Student: A phenylalanine sits on a loop at this site on a TfoX/Sxy family protein from Acidimicrobiia, and our binder is an antibody Fv.

Target sequence: MGEKGARTTGDAAAAAEHLVDALQSLGAVRSKKMFGGFGIFCDDVMFGLVDSAGAGFFRAADEQIADLEAKGSVGHGRMPYWSISQSELGDEDALMARASVALETARAAKKK

Starting binder: VH: QVQLVQSGAEVKKPGASVKVSCKASGYTFTDALINWMRQAPGQGLEWMGWIFPNDNLTTYADKFQGRVTFTLDTSISTAYMELSRLRSDDTAVYYCARQDVEDDKGALDKWGQGTLVTVSS VL: DVVMTQSPLSLPVTLGQPASISCRSSQSVQEPGGYNLLHWYLQKPGQSPQLLIYLASNRAWGVPDRFSGSGSGTDFTLKISRVEAEDVGVYYCMQNLYKSHTFGQGTKLEIK

This is the structural model for those sequences.
């Protein structure tokens, strides 16, 4: 019963590995098992999240939210992270642009 | 091993502020959320919000938005909750608790001992 | 906010008899990966709350096997197969799927 709730862990791990591989040009990107899924970090700053179902999310700044909603992105519900679409996952430039803003947002928050 | 040790009881007048500390040990402070709850005498538990020490990300319950501030001192693995413009109905025991985010848990698995804050005129 | 409704609010029980506590949420607390983010806590007299059950059905470390949790979506149950004197206290369910975390009102278990 305890560990059984992670029945989609293989899909989540694969999704996290894909993001880490795709985002290597940002720097020292890695994943860590967290939140029932995976946290995505660059230089120990978390900027992405993969949930237990394998859905990816990036940290979003307040000013991005209206545009993200207009494009069909959905909030994680517990964290200010917003979903990555399949079209974004297939578009290297779009993915990198989202990720770069997410990382900048997370770094700014860490500085207070 | 995991411990959360809170600061001592406080007596305050209406209109004042209180700052409660929560010192964590036995785990990597930046890898888990710290949640704050309170419990008025004879009442149930009320969630006030959380802070993520990794990046200072905070979430406040709507009821407390504008009156509560969560801060950190990561060099001493300590979280703080400050509640301003105190009223007598803010009299309560205030708790910090670690939210386990590793694997599938996500529950409040370790709680501080509580800090009684008494607000009286 | 998601409202968590416990029943009963007061539960007098004879030692050695079973006890059952219901928790109902106003919205589903099941996340996309299938986990129910519903947890049970016990607050013994004069103590801080302690985790009993996480993710609806998993016993926390050190919790006796006479405690069990079940349910999914909106309806959850905590059962104690044989109540002992040390089980006295207030039981709370709590959800943390949504941005606002919410507790049930509490169920006070007493030995009659």
């Amino acid at each position: 019963m305890g560990e059984k709730g992670a029945r989609t862990t293989g899909d989540a791990a694969a999704a996290a590995e894909h993001l880490v591989d795709a985002l290597q040009s940002l720097g020292a990107v890695r994943s860590k098992k967290m939140f029932g899924g995976f946290g995505i970090f660059c230089d120990d700053v978390m900027f992405g999240l993969v949930d237990s179902a394998g859905a990816g999310f990036f940290r979003a700044a307040d000013e991005q939210i209206a545009d993200l909603e207009a494009k069909g992105s959905v909030g994680h519900g517990r964290m200010p992270y917003w979903s990555i679409s399949q079209s974004e996952l297939g578009d290297e430039d779009a993915l990198m642009a989202r990720a770069s803003v997410a990382l900048e947002t997370a770094r700014a928050a860490k500085k207070k | 091993q995991v411990q959360l040790v809170q600061s001592g009881a406080e007596v305050k007048k209406p209109g004042a502020s209180v700052k409660v500390s929560c010192k964590a040990s036995g785990y990597t402070f930046t890898d888990a959320l710290i949640n704050w709850m309170r419990q008025a005498p004879g009442q149930g538990l009320e969630w006030m919000g959380w802070i993520f020490p990794n990046d200072n990300l905070t979430t406040y319950a709507d009821k407390f938005q504008g009156r509560v501030t969560f801060t950190l001192d990561t060099s001493i693995s300590t979280a703080y909750m400050e509640l301003s413009r105190l009223r007598s109905d803010d009299t309560a025991v205030y708790y910090c608790a670690r939210q386990d985010v590793e694997d599938d848990k996500g529950a409040l698995d370790k709680w501080g001992q509580g800090t009684l804050v008494t607000v009286s005129s | 906010d998601v409202v968590m409704t416990q029943s009963p609010l007061s539960l007098p029980v004879t030692l050695g008899q079973p006890a059952s506590i219901s928790c109902r949420s106003s919205q589903s607390v099941q996340e996309p990966g299938g986990y129910n983010l519903l947890h049970w806590y016990l607050q013994k007299p004069g103590q801080s709350p302690q985790l009993l059950i996480y993710l609806a059905s998993n016993r926390a470390w050190g919790v006796p096997d006479r405690f069990s949790g079940s349910g999914s979506g909106t309806d959850f149950t905590l059962k104690i197969s044989r109540v002992e004197a040390e089980d006295v206290g207030v039981y709370y369910c709590m959800q943390n799927l949504y941005k606002s975390h919410t507790f049930g009102q509490g169920t006070k278990l007493e030995i009659k």

How should I read the comparisons?

Tutor: Every structure and outcome here is computed, with each interface judged from a model rather than measured. HC and LC mark the binder's heavy and light chains, and unmarked residues are the target's. Numbering is sequential along each chain.

Student: What does HC p.Asn54Tyr do?

Tutor: It comes out ahead in the prediction and becomes the incumbent. This CDR-H2 position still hydrogen-bonds to the Asp44 backbone, and although a backbone bond to Lys110 goes, the ring now rests against Phe41 and Asp44. That added packing probably helps.

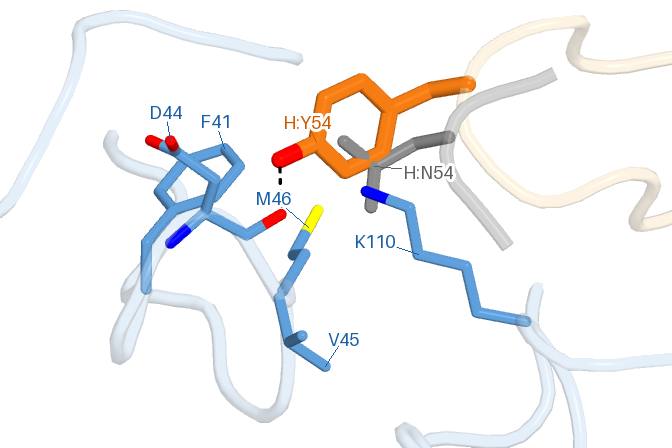
HC p.Asn54Tyr is shown near Phe41, Asp44 and Lys110, with the old side chain gray, the new orange and the target blue. Dashes in these pictures mark polar contacts in a single prediction; a bond that most other predictions lack is treated as absent in the text.

Student: And HC p.Gly106Leu/LC p.Glu31Asp?

Tutor: This candidate is superior by the score, so both substitutions stay. In CDR-H3, leucine reaches Phe35 where glycine had no stable contact, a plausible hydrophobic gain. The shorter CDR-L1 acid keeps its hydrogen bond to Ser52. This comparison cannot divide the credit.

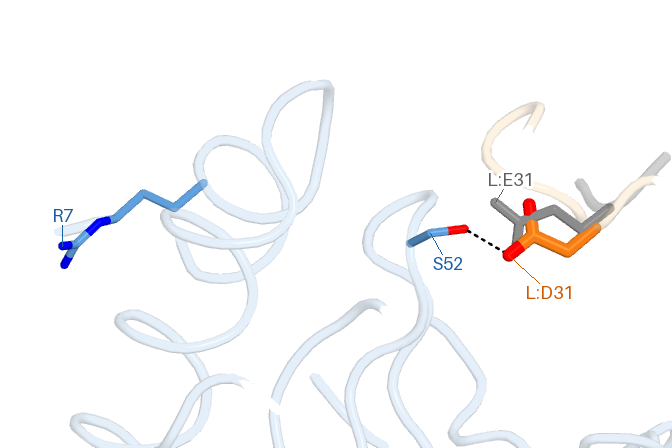
LC p.Glu31Asp is shown with Arg7 and Ser52.

Student: What about HC p.Asp103Thr/LC p.Tyr98Phe?

Tutor: It finishes about level, and the incumbent stays. Neither residue at HC 103 holds the target steadily, and either ring at LC 98 only grazes Arg78, so little changes.

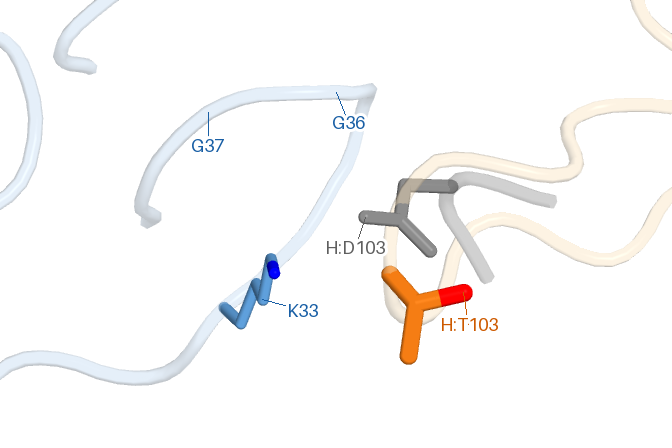
HC p.Asp103Thr is shown near Lys33, Gly36 and Gly37.

Student: How does HC p.Val101Tyr/LC p.Asp31His fare?

Tutor: It comes out far behind. HC Val101 fits against Met34 and Phe35, bonding backbone to backbone with the latter, while LC Asp31 bonds to Ser52. The candidate cannot be placed reliably, so its contacts are unknown. Tyrosine may be too bulky, but either substitution could be responsible.

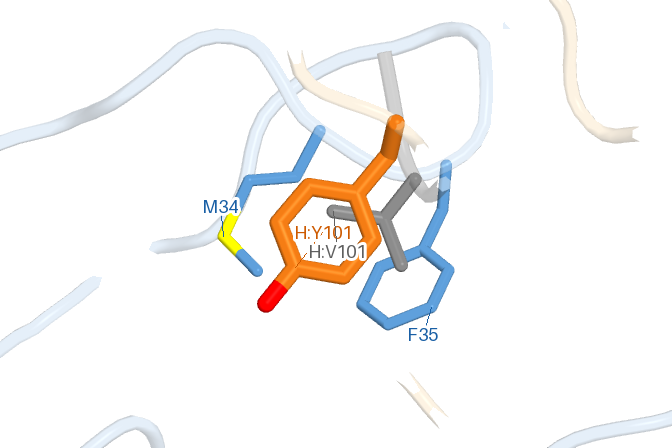
HC p.Val101Tyr is overlaid on the incumbent's pose beside Met34 and Phe35.

Student: And LC p.Lys99Arg/LC p.Ser100Pro?

Tutor: By the score, it is inferior. The backbone hydrogen bond from LC 99 to Gly77 fades to a slight touch, and the binder shifts, bringing LC Leu37 against Arg78. Proline, like serine, makes no stable contact, but it may reshape CDR-L3.

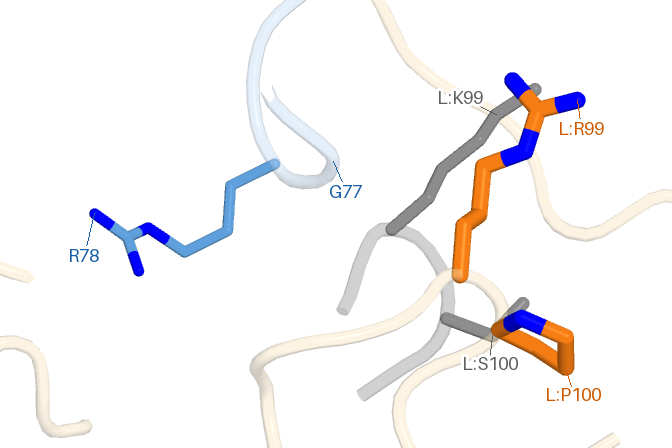
LC p.Lys99Arg/LC p.Ser100Pro is shown with Gly77 and Arg78.

Student: What happens with LC p.Asp31Glu/LC p.Leu37Tyr?

Tutor: The prediction puts it behind. Tyrosine gains packing and a hydrogen bond with Arg78, which leucine only brushed. However, glutamate, still bonded to Ser52, brings its charge near Asp51, and LC Gly33 loses its backbone bond to Ser52. Those costs may outweigh the gain.

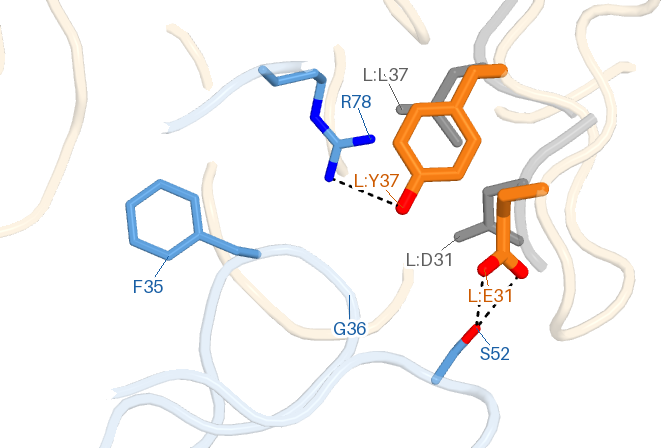
LC p.Asp31Glu/LC p.Leu37Tyr is shown among Phe35, Ser52 and Arg78.

Student: And HC p.Tyr54Asn/HC p.Leu106Asp?

Tutor: It roughly ties, leaving the incumbent in place. Asparagine gives up tyrosine's packing against Phe41 and Lys110, along with its hydrogen bonds. Aspartate trades Phe35 packing for salt bridges to Arg7 and Arg78. The losses and gains appear to cancel.

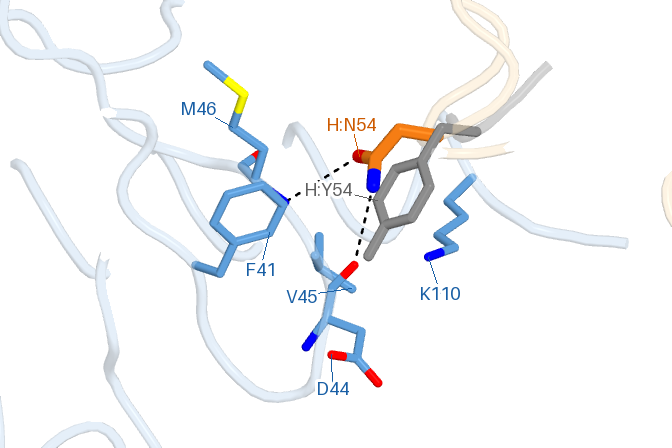
HC p.Tyr54Asn is shown with Phe41, Asp44 and Lys110.

Student: What of LC p.Leu97Met/LC p.Tyr98His/LC p.His101Asp?

Tutor: This candidate comes out ahead and takes over as incumbent. LC Asp101 forms a salt bridge with Arg78, where histidine had no lasting contact. LC His98 and LC Asn96 gain backbone hydrogen bonds to that arginine, while LC 97 still only skims it. Surrounding a positive charge with an acid and polar backbone plausibly helps, though no substitution is isolated.

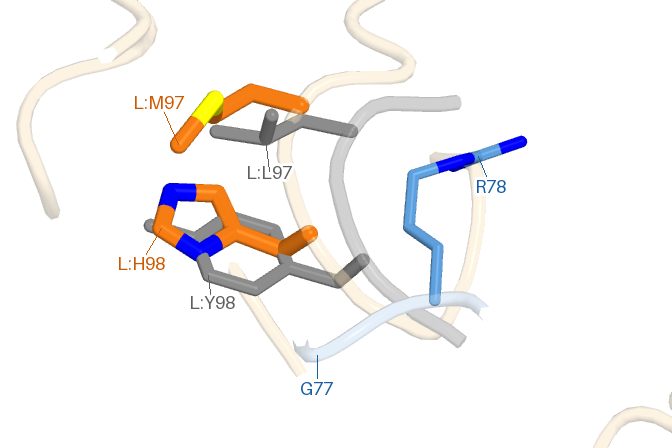
LC p.Leu97Met/LC p.Tyr98His is shown beside Gly77 and Arg78.

Student: And HC p.Asp31Pro/HC p.Tyr54Ala/LC p.Tyr35Phe?

Tutor: It is inferior by the score. Proline removes the CDR-H1 salt bridge to Lys32, alanine loses the ring's packing and the Asp44 bond, and phenylalanine keeps contact with Ser52 but not Arg7. New contacts from HC Phe52 and HC Asp55 apparently cannot compensate.

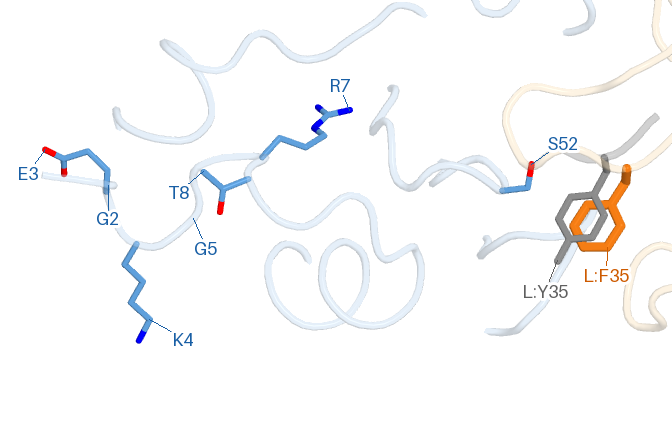
LC p.Tyr35Phe is shown near Gly5, Arg7 and Ser52.

Student: How does HC p.Tyr54Asn/HC p.Leu106Asp do on this incumbent?

Tutor: Here it falls behind. Asparagine makes hydrogen bonds to Asp44, Met46 and Lys110 but lacks the ring's packing. Aspartate touches Phe35, loses Gly36 and forms no salt bridges. Perhaps LC Asp101 already satisfies Arg78, removing the earlier compensation.

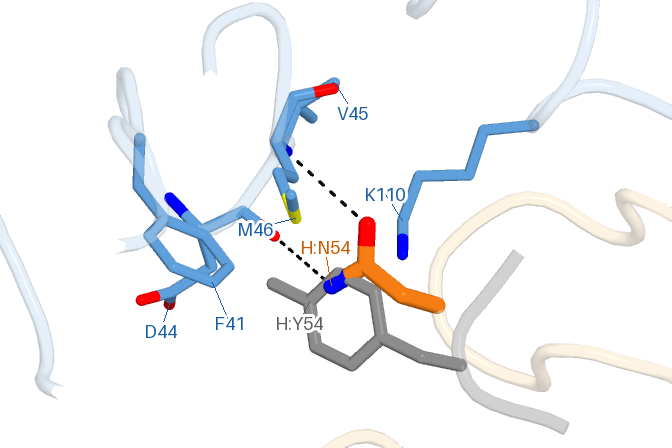
HC p.Tyr54Asn is shown among Phe41, Asp44, Met46 and Lys110.

Student: What about HC p.Asp55Val/HC p.Asp104Arg/LC p.Met97Tyr?

Tutor: That candidate is far inferior. Valine exchanges the Arg59 salt bridge for contact with Met46, and arginine exchanges a hydrogen bond to the Gly5 backbone for contact with Gly36. LC 97 remains peripheral. HC Trp50 also loses Met79, and HC Val101 loses Met34, so the cost may be both polar and hydrophobic.

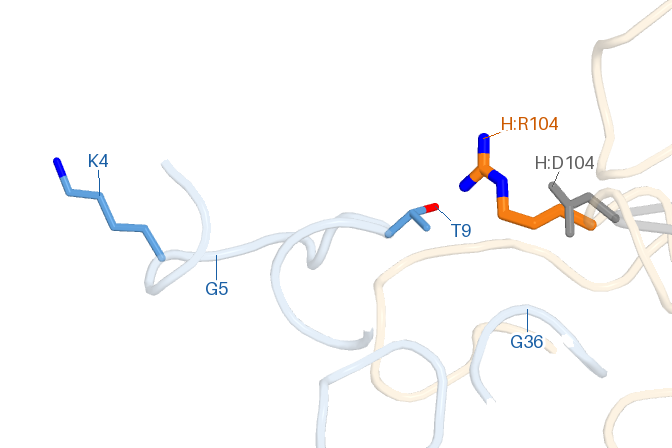
HC p.Asp104Arg is shown with Lys4, Gly5 and Gly36.

Student: And HC p.Asp31Asn/HC p.Asp104Glu/LC p.Tyr35Phe?

Tutor: The score is essentially unchanged, so the incumbent holds. The Lys32 salt bridge becomes a hydrogen bond, while glutamate swaps the Gly5 bond for a salt bridge to Lys33. That may offset phenylalanine losing Arg7 and HC Trp50 losing Met79.

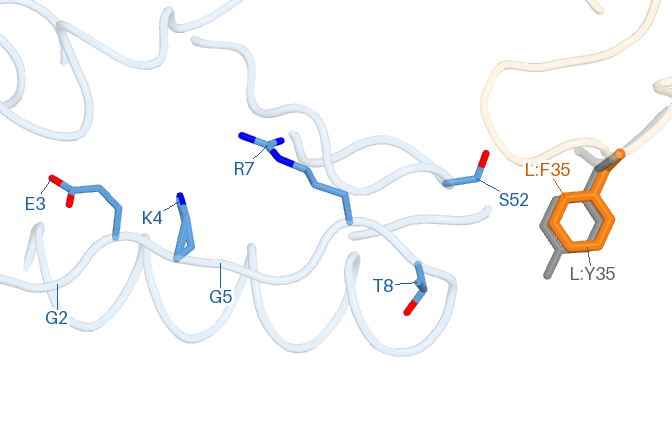
LC p.Tyr35Phe is shown beside Arg7, Thr8 and Ser52.

Student: What does LC p.Gly33His/LC p.His98Tyr do?

Tutor: It lands far behind in the prediction. LC Gly33 makes backbone hydrogen bonds to Arg7 and Ser52; histidine loses them and leans on Thr9, while LC Tyr35 leaves Ser52. LC 98 keeps its Arg78 bond, so suspicion falls on replacing glycine, whose small size may let CDR-L1 sit close.

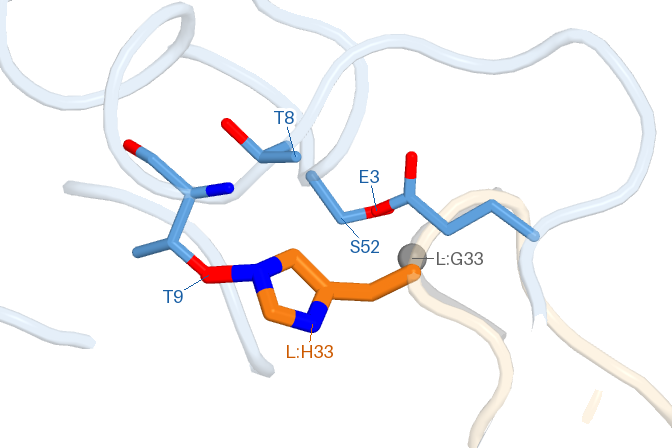
LC p.Gly33His is shown near Thr8, Thr9 and Ser52, with the incumbent overlaid on the candidate's pose.

Student: And LC p.Asn96Glu?

Tutor: It comes out behind. The backbone bond to Arg78 survives, so the local contact offers no explanation. Elsewhere, LC Tyr35 gains Ala6, but HC Trp50 loses Met79 and HC Val101 loses Met34, suggesting an indirect cost.

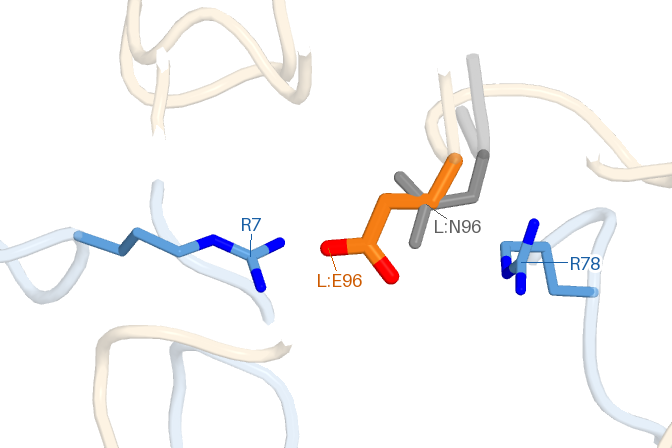
LC p.Asn96Glu is shown with Arg7 and Arg78.

Student: How about HC p.Asp55Lys/LC p.Met97Pro?

Tutor: By the score, it is far inferior. Reversing the charge removes the Arg59 salt bridge, leaving lysine just brushing Ala109 and Lys110, and HC Tyr54 loses its Asp44 bond. These basic surroundings probably favor an acid, although proline, still marginal at Arg78, could also strain CDR-L3.

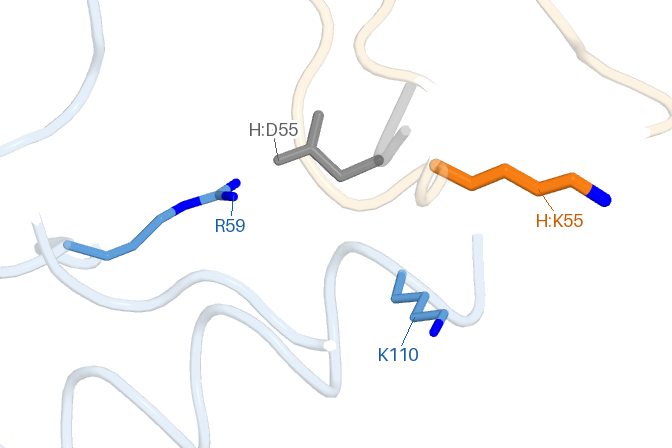
HC p.Asp55Lys is shown with Arg59 and Lys110.

Student: And HC p.Leu106Val/LC p.Asp101Gln?

Tutor: The prediction places it behind. The shorter valine keeps Phe35 but loses Gly36. Neutral glutamine gives up the Arg78 salt bridge, and the backbone bonds from LC Asn96 and LC His98 disappear, though LC Met97 gains one. Either substitution may contribute.

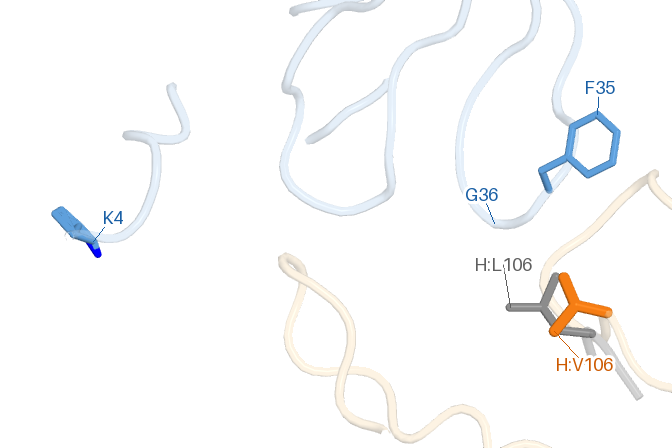
HC p.Leu106Val is shown near Lys4, Phe35 and Gly36.

Student: Which design is best overall?

Tutor: The incumbent carrying HC p.Asn54Tyr/HC p.Gly106Leu/LC p.Glu31Asp/LC p.Leu97Met/LC p.Tyr98His/LC p.His101Asp. It comes out far ahead of the start, with a confidently predicted interface.

Its sequence: VH: QVQLVQSGAEVKKPGASVKVSCKASGYTFTDALINWMRQAPGQGLEWMGWIFPYDNLTTYADKFQGRVTFTLDTSISTAYMELSRLRSDDTAVYYCARQDVEDDKLALDKWGQGTLVTVSS VL: DVVMTQSPLSLPVTLGQPASISCRSSQSVQDPGGYNLLHWYLQKPGQSPQLLIYLASNRAWGVPDRFSGSGSGTDFTLKISRVEAEDVGVYYCMQNMHKSDTFGQGTKLEIK

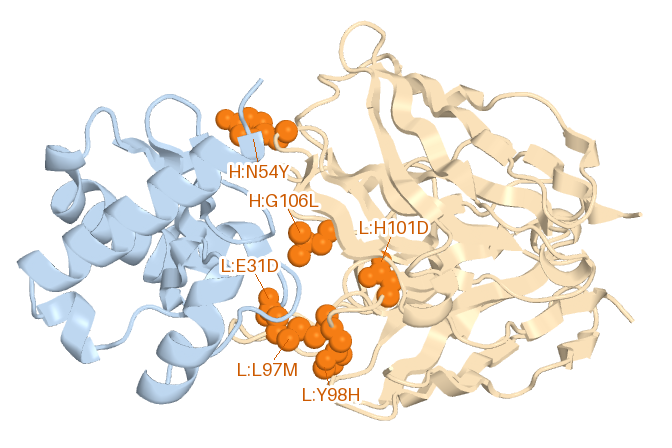
The whole complex is shown with the target pale blue, the binder pale orange and side chains differing from the start as orange spheres.

Student: So what does this target want from a binder?

Tutor: The predictions favor hydrophobic cover for the Phe35 loop from HC Leu33, HC Phe52, HC Val101 and HC Leu106, with HC Trp50 and HC Leu57 against Met79 and a tyrosine at HC 54 against Phe41.

Around that, they favor well-placed acids: HC Asp55 for Arg59, LC Asp101 for Arg78, and HC Asp31 and HC Glu102 for Lys32, although asparagine at HC 31 is tolerated in one combination. Near Ser52, they prefer the short LC Asp31 and glycine at LC 33.

They argue against bulk at HC 101 or LC 33, removing the acid at HC 55 or LC 101, glutamate at LC 96, and disturbing CDR-L3's backbone bonds to Gly77 and Arg78. Most of these preferences are inferred from combined substitutions, and the same change can fare differently as its neighbors change.